# Charge and Grease on One Small Surface: A Helical Minibinder against a MoaD/ThiS Family Protein

How does a small helical protein hold a surface that is greasy in one spot and charged in the next? The nonpolar parts call for side chains that exclude water, while the charged parts call for partners of opposite sign. Both demands had to be met by neighboring residues on the same helices.

The target was a MoaD/ThiS family protein from Bryobacterales, and the binder was a 94-residue minibinder. The structures were predicted, and each effect on binding reported here is a computed interface score; nothing was measured at the bench.

Target sequence: MAVVYIPALLRPIVGREQVEVEAGSVRQIIDRLEELYPGVRERLVDGARLRSGVSVAIDGEVETLGILASVPPSSEVHFVLALSGG

Starting binder sequence: SARLKRKIRNMLKIIADDAGKVKDEEARREAFKEDIVAGMEALAEKYPSKKEAFDNFKNAMVALADDEDVPFTSDVIRSFLKEQKDILFARLDQ

In silico complex, binder last:
């Protein structure tokens, strides 16, 4: 299991500060979040990449590989979303 | 370094596993290409001194995915990935 910390911009969709999901790739974690909370994927992903202004950190390290990064069991995952100017 | 190689191995396994979930062969080729390009371009950007090695890997895998004469099965994908990964890792050690 991995612990996903939910950023404030996603809190209206998720309604929780953190969610436990099965560990795997970041893509799989996003898919599992989407199953639980429809609308999450749209805010995080554009095709095979994280959306512009979105980054993912695994155990405190920002991952260059984005959705293709592996999340070990018991890891902490943070999505960081930048506010768009508008 | 050993840490970079481990991240690349893990990414390639993810790409192969995710392609294997796509039942339509043409869609599988496209999903695979998107992931390979995204991963290798990210690596080339972070490690510009190794850009040629990442680009060579990318081009080889895209060429395989575009070869309609080669069945794009899970076994073919994994076999060619392993071969090209070994070439890439040898280049990274230089």
């Amino acid at each position: 299991m991995a612990v996903v910390y939910i950023p404030a911009l996603l809190r209206p969709i998720v309604g929780r500060e953190q969610v436990e999901v099965e560990a795997g790739s970041v893509r799989q974690i996003i898919d599992r979040l989407e199953e639980l909370y429809p609308g999450v994927r749209e805010r995080l992903v554009d095709g095979a990449r994280l959306r512009s202004g979105v980054s993912v950190a695994i155990d405190g390290e920002v991952e260059t590989l984005g959705i293709l990064a592996s999340v070990p069991p018991s890891s902490e995952v943070h999505f960081v979303l930048a506010l768009s100017g508008g | 370094s050993a840490r970079l190689k481990r991240k690349i191995r893990n990414m390639l396994k993810i790409i192969a596993d995710d392609a294997g979930k796509v039942k339509d062969e043409e869609a599988r080729r496209e999903a695979f290409k998107e992931d390979i390009v995204a991963g290798m371009e990210a690596l080339a950007e972070k490690y510009p001194s190794k850009k040629e090695a990442f680009d060579n890997f990318k081009n080889a895998m895209v060429a395989l995915a575009d070869d309609e004469d080669v069945p794009f099965t899970s076994d073919v994908i994994r076999s060619f990935l392993k071969e090209q990964k070994d070439i890439l890792f040898a280049r990274l050690d230089q």

On the target, Leu65 and Leu68 formed the greasy center. Arg27 and Arg49 supplied positive charge, Glu61 and Glu63 negative charge, and Ser25, Thr64 and Ser70 smaller polar surfaces. The starting binder met them with helices 1 and 2. From helix 1, Met11, Ile14 and Ile15 covered the leucines, Arg3 and Lys7 paired with the glutamates, and Asp18 paired with Arg27. From helix 2, Asp35 also reached Arg27, Glu41 paired with Arg49, Leu43 lay on Leu65, and Lys46 met Thr64. This design was the first reference. Each mutant was built on the reference of the moment and replaced it only if the prediction improved.

## 1. Asp35→Val

The first mutant carried one substitution on helix 2, Asp35→Val. It was far less likely to bind, by the model, and the reference stayed. In the reference, binder Asp35 formed a salt bridge with target Arg27 and also touched Leu68. The model could not place the mutant reliably on the target, so no new contacts could be read. A likely reason is that valine, having no charge, could not pair with the arginine.

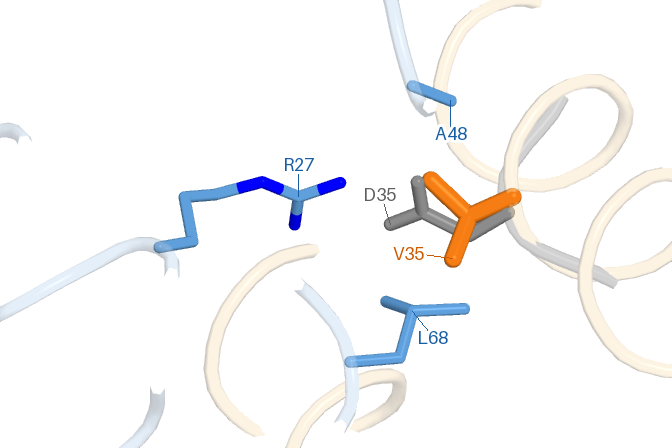
Asp35→Val laid onto the earlier design's pose, near target Arg27, Ala48 and Leu68; the old side chain is gray, the new one orange and the target's residues blue. These views use one predicted model apiece and draw its polar contacts as dashes; only those that persist from model to model count as bonds in the text.

## 2. Asn10→Asp / Glu83→Lys

This mutant combined Asn10→Asp on helix 1 with Glu83→Lys on helix 4. It came out ahead in the prediction and became the new reference. Residue 10 only grazed target Ser70, before and after, and residue 83 had no steady contact with the target in either form. Elsewhere, binder Ala42 gained a contact with Thr64. These contacts do not explain the gain, and the two substitutions were not tested apart.

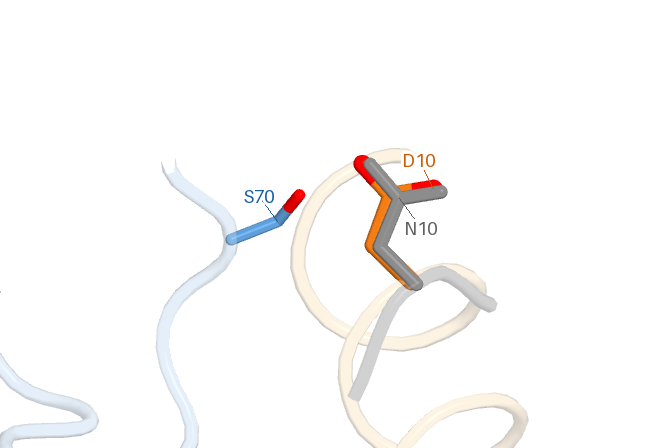
Asn10→Asp, with target Ser70.

## 3. Leu43→Phe

Here Leu43, on helix 2, was replaced: Leu43→Phe. Predicted affinity decreased sharply, and the reference was kept. Both leucine and phenylalanine lay against target Leu65, so the local contact survived. Its surroundings did not: Lys7 lost its salt bridge with Glu61, and Ala42 and Lys46 came away from Thr64. Perhaps the bulkier ring was accommodated only at its neighbors' expense.

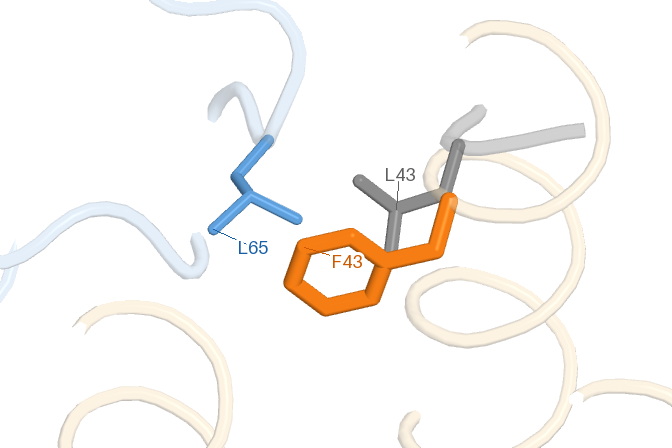
Leu43→Phe, with target Leu65.

## 4. Ile14→Ser

Position 14, on helix 1, received the substitution Ile14→Ser. It was predicted to be strongly deleterious, and the reference did not change. Ile14 had covered target Ser25, Leu68 and Ser70; the serine made only slight contact with Ser25 and Gln28. Asp18 gained a hydrogen bond to Gln28, but Ile15 lost Leu68, Ala38 lost Arg49, and Glu41 lost its salt bridge with Arg49. Serine is small and polar, so it probably could not replace the nonpolar surface that isoleucine gave.

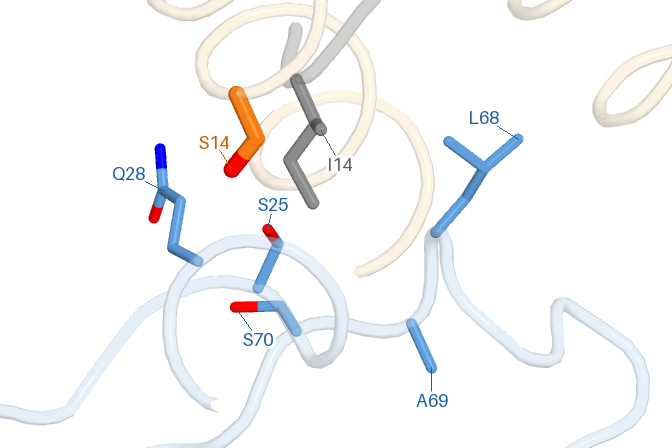
Ile14→Ser, with target Ser25, Gln28, Leu68, Ala69 and Ser70.

## 5. Asp35→Ser / Leu43→Lys

Two helix 2 residues changed together in this mutant, Asp35→Ser and Leu43→Lys. The pair was predicted to destabilize the complex severely, so the reference remained. Asp35 had held target Arg27 and touched Leu68, while Leu43 had covered Leu65. No dependable placement emerged for the mutant. Serine lacks the charge to pair with Arg27, and lysine put a charge where a greasy side chain had met a leucine; either change could have hurt, and the test did not separate them.

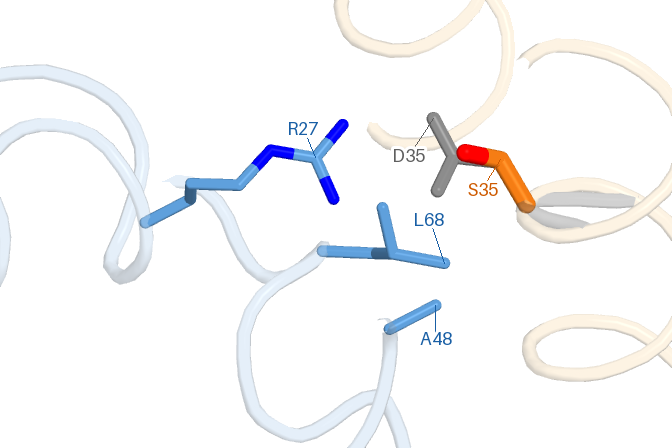
Asp35→Ser laid onto the earlier design's pose, with target Arg27, Ala48 and Leu68.

## 6. Leu43→Val / Lys46→Leu

The next mutant joined Leu43→Val to Lys46→Leu, both on helix 2. It fell far behind in the prediction, and the reference was retained. Valine only brushed target Leu65, where leucine had made a fuller contact. Leu46 still lay on Thr64, as Lys46 had. Ala42 shifted from Thr64 to Leu65, and Lys7 lost its pairing with Glu61. Valine's shorter side chain may explain the thinner contact at Leu65, but the share of each substitution is unknown.

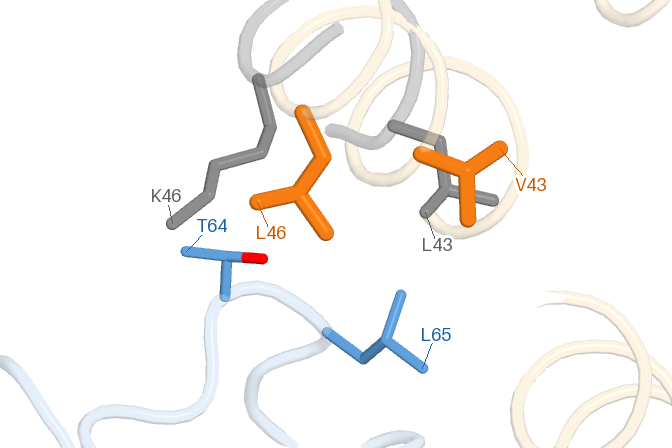
Leu43→Val and Lys46→Leu, with target Thr64 and Leu65.

## 7. Gly39→Leu

Gly39, in helix 2, faced the target's two leucines closely, and the substitution was Gly39→Leu. By the model, this mutant was much less likely to bind; the reference stood. The glycine had only skimmed Leu65 and Leu68. With leucine there, the model found no convincing arrangement of the two proteins. Size is the probable cause: a large side chain needed room that glycine had left free.

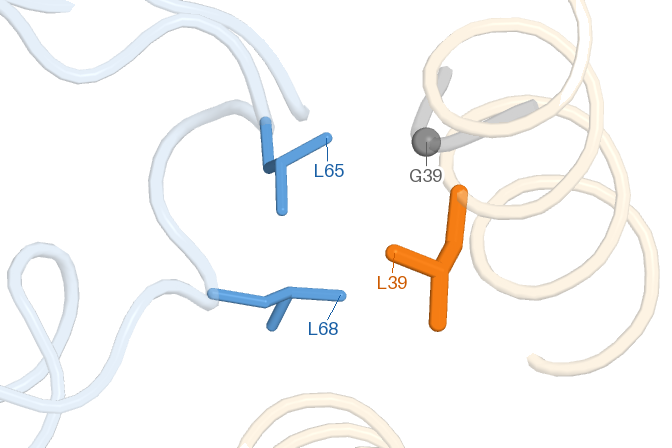
Gly39→Leu, with target Leu65 and Leu68.

## 8. Ile14→Ala / Lys46→Glu

This mutant paired Ile14→Ala on helix 1 with Lys46→Glu on helix 2. Predicted affinity dropped heavily, and the reference was unchanged. Alanine kept only a slight touch on target Ser25, losing Leu68 and Ser70. Glu46 still met Thr64, now with a hydrogen bond. Lys7, however, lost its salt bridges with Glu61 and Glu63 and lay on Leu65 instead. Alanine's small size plausibly left the site underfilled, though the new negative charge at 46 may also have contributed.

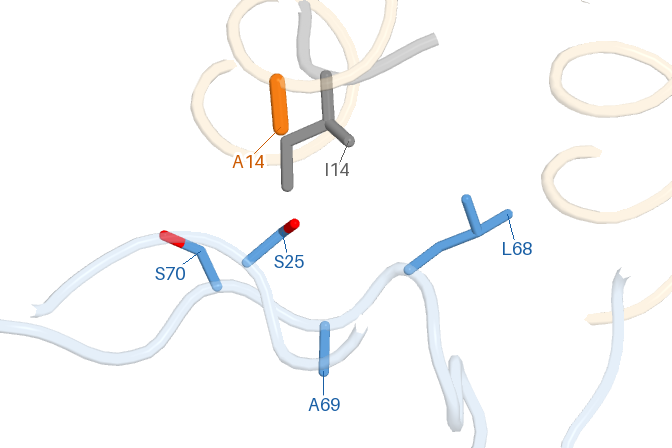
Ile14→Ala, with target Ser25, Leu68, Ala69 and Ser70.

## 9. Glu34→Asp / Asp35→Asn

Neighboring residues of helix 2 were altered here, Glu34→Asp and Asp35→Asn. The combination was predicted to be highly deleterious, leaving the reference in place. Glu34 had made only marginal contact with target Ala48, whereas Asp35 had paired with Arg27 and touched Leu68. The mutant had no pose the model could trust. Asparagine is close to aspartate in size but neutral, so loss of charge is a reasonable suspect, with the caveat that Glu34 changed too.

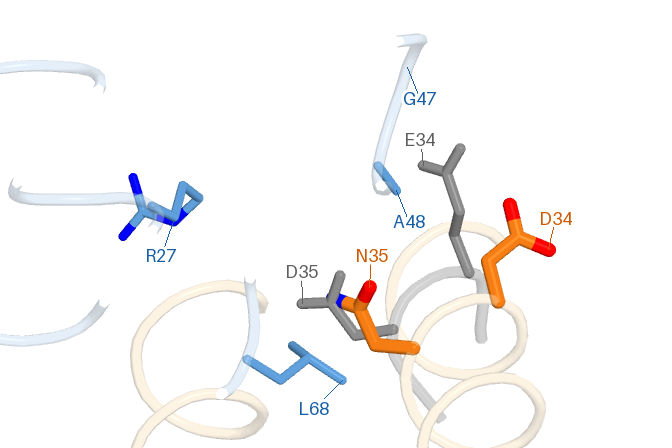
Glu34→Asp and Asp35→Asn, with target Arg27, Gly47, Ala48 and Leu68.

## 10. Ala31→Met / Phe80→His

Ala31→Met, on helix 2, was combined with Phe80→His, on helix 4. The mutant was predicted to stabilize the complex by a large margin, and it became the new reference. Ala31 had no steady contact with the target; Met31 made a light one with Arg27. Residue 80 stayed clear of the target in both forms. Ala38 gained Ala48, while Ala42 lost Thr64. Such modest changes do not account for so large a gain, and neither substitution can be given the credit.

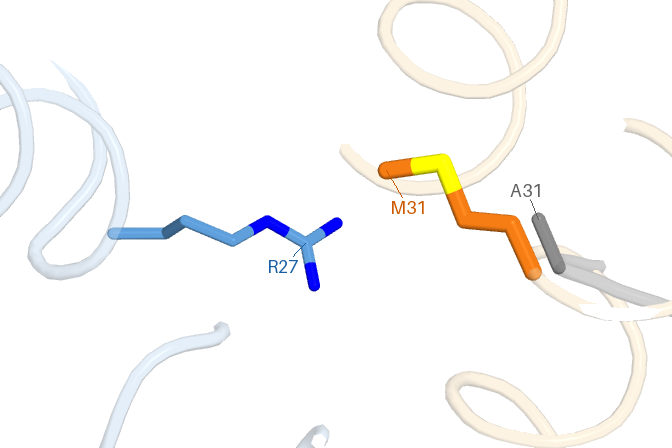
Ala31→Met, with target Arg27.

## 11. Gly20→Ala / Arg78→Lys

Gly20→Ala on helix 1 and Arg78→Lys on helix 4 were tried together. The mutant was predicted to be about neutral, so the reference was kept. Neither position had a steady contact with the target before or after. Lys7 did lose its salt bridge with Glu61, and Ile14 lost Leu68, yet the prediction hardly moved. The contacts do not show why.

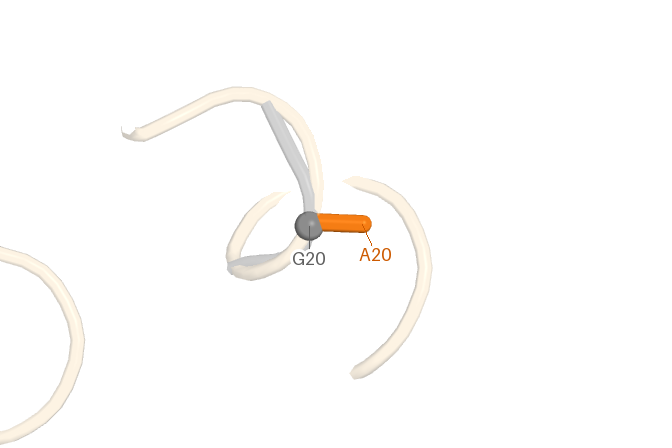
Gly20→Ala, with no target residue close enough to be drawn.

## 12. Ile14→His / Lys46→Gln

Position 14 changed again, this time as Ile14→His with Lys46→Gln. The mutant came out behind in the prediction, and the reference held. His14 touched target Gly24, Ser25 and Ser70 and formed a hydrogen bond to Ser70, but it no longer reached Leu68. Gln46 kept both its contact and its hydrogen bond with Thr64. Lys7 lost Glu61, and Ala38 lost Ala48 and Arg49. Histidine's polarity may have suited Ser70 better than Leu68, though the double change leaves this open.

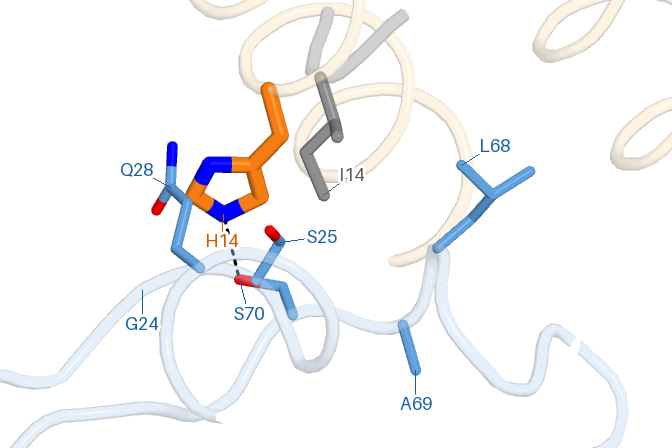
Ile14→His, with target Gly24, Ser25, Gln28, Leu68, Ala69 and Ser70.

## 13. Ile15→Leu

The substitution Ile15→Leu, on helix 1, exchanged two nonpolar side chains of equal size. Even so, the mutant was less likely to bind, by the model, and was not carried forward. Both side chains lay on target Leu68. Ala42 regained Thr64, but Ile14 lost Leu68 and Ala38 lost Ala48. Since size and polarity matched, the different branching may have disturbed the neighbors.

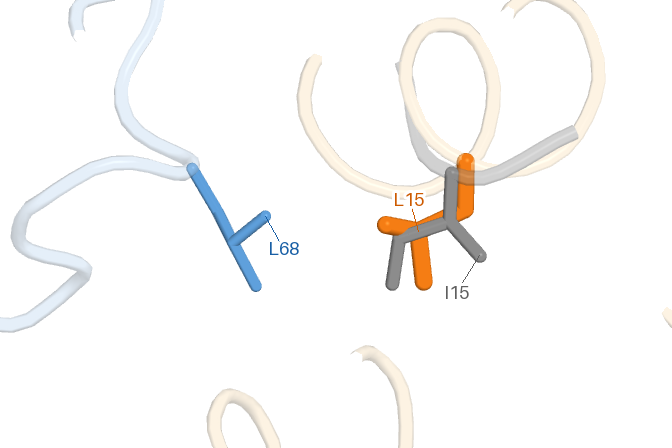
Ile15→Leu, with target Leu68.

## 14. Lys7→Ile

Helix 1 was changed near the target's acidic residues: Lys7→Ile. Predicted affinity decreased greatly, and the reference stayed. Lys7 had formed salt bridges with Glu61 and Glu63. Ile7 lay against Leu65 instead, and binder Arg3 also lost its salt bridge with Glu61. An uncharged side chain could not pair with the glutamates, and the new greasy contact apparently did not compensate.

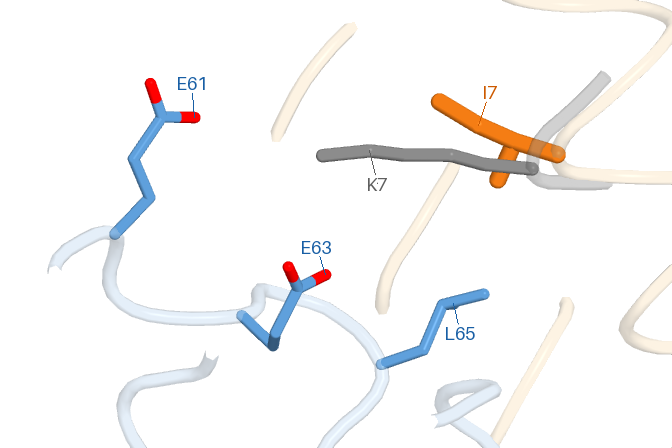
Lys7→Ile, with target Glu61, Glu63 and Leu65.

## 15. Asp10→Glu / Leu43→Asn

This mutant carried Asp10→Glu on helix 1 and Leu43→Asn on helix 2. It was predicted to weaken binding drastically, and the reference was not replaced. Asp10 had just met target Ser70, and Leu43 had covered Leu65. The model offered no reliable pose for the pair. Asparagine's polarity was a poor match for Leu65, which may be the larger problem, but the role of Glu10 was not isolated.

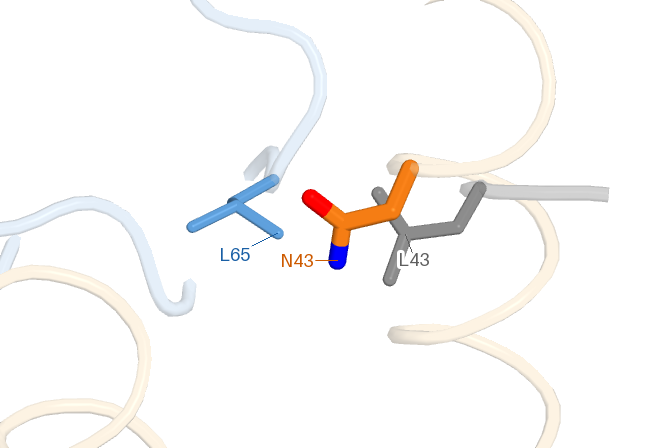
Leu43→Asn, with target Leu65.

## 16. Met11→Tyr

Met11, on helix 1 between the target's two leucines, was changed alone: Met11→Tyr. The substitution was predicted to be beneficial, and the mutant became the reference. Tyrosine kept the contacts with Leu65 and Leu68 that methionine had made, and Ala42 again met Thr64. Tyrosine's aromatic ring may have offered the leucines a broad, largely nonpolar face.

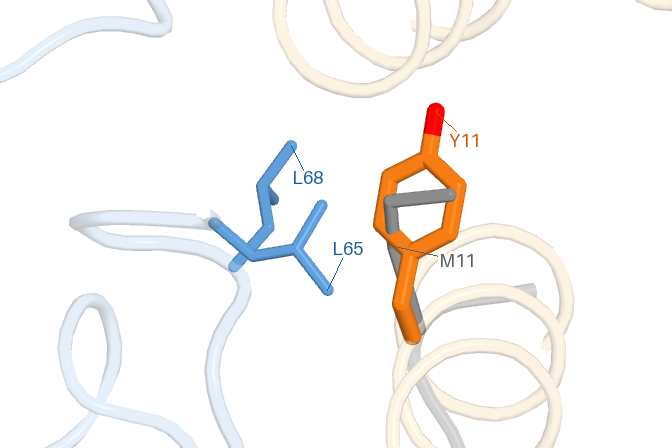
Met11→Tyr, with target Leu65 and Leu68.

## The best design

The last mutant was the best overall, and was predicted to bind far better than the start. It carried Asn10→Asp, Glu83→Lys, Ala31→Met, Phe80→His and Met11→Tyr.

Final binder sequence: SARLKRKIRDYLKIIADDAGKVKDEEARREMFKEDIVAGMEALAEKYPSKKEAFDNFKNAMVALADDEDVPFTSDVIRSHLKKQKDILFARLDQ

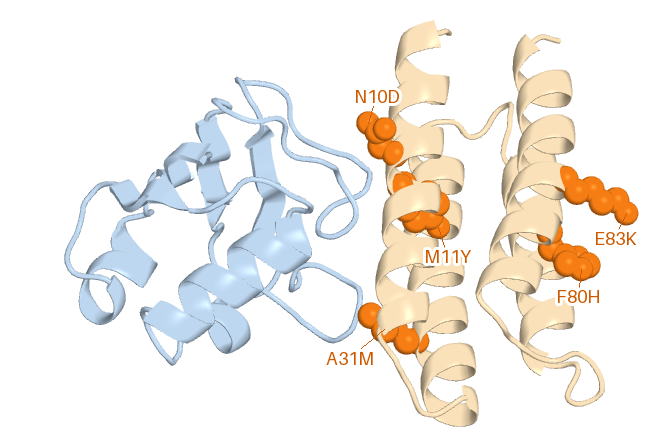
The whole final complex, with the target pale blue, the binder pale orange and the side chains that differ from the start shown as orange spheres.

## What this target wanted from a binder

The predictions favored a greasy core with charged partners around it. At position 11, facing target Leu65 and Leu68, tyrosine did better than methionine. Position 14 favored isoleucine: serine alone did badly, and alanine and histidine also fell behind, each alongside a change at 46. Position 15 favored isoleucine over leucine. Position 43 favored leucine; phenylalanine alone was much worse, and valine, lysine and asparagine failed in company with other substitutions.

Around that core, charge had to be matched. Position 35 favored aspartate, facing Arg27: valine alone was costly, and serine and asparagine did poorly in pairs. Position 7 favored lysine, facing Glu61 and Glu63. Arg3, Asp18 and Glu41 made similar pairings, but were never tested directly. Position 39 favored glycine over leucine, which suggests that bulk was best avoided there.

Some questions stayed open. Position 46 was never changed alone, and the gains that came with the changes at 10 and 83, and at 31 and 80, could not be assigned to single residues. For a new design, the predictions favored keeping the nonpolar core and its charged partners, and testing paired changes one at a time.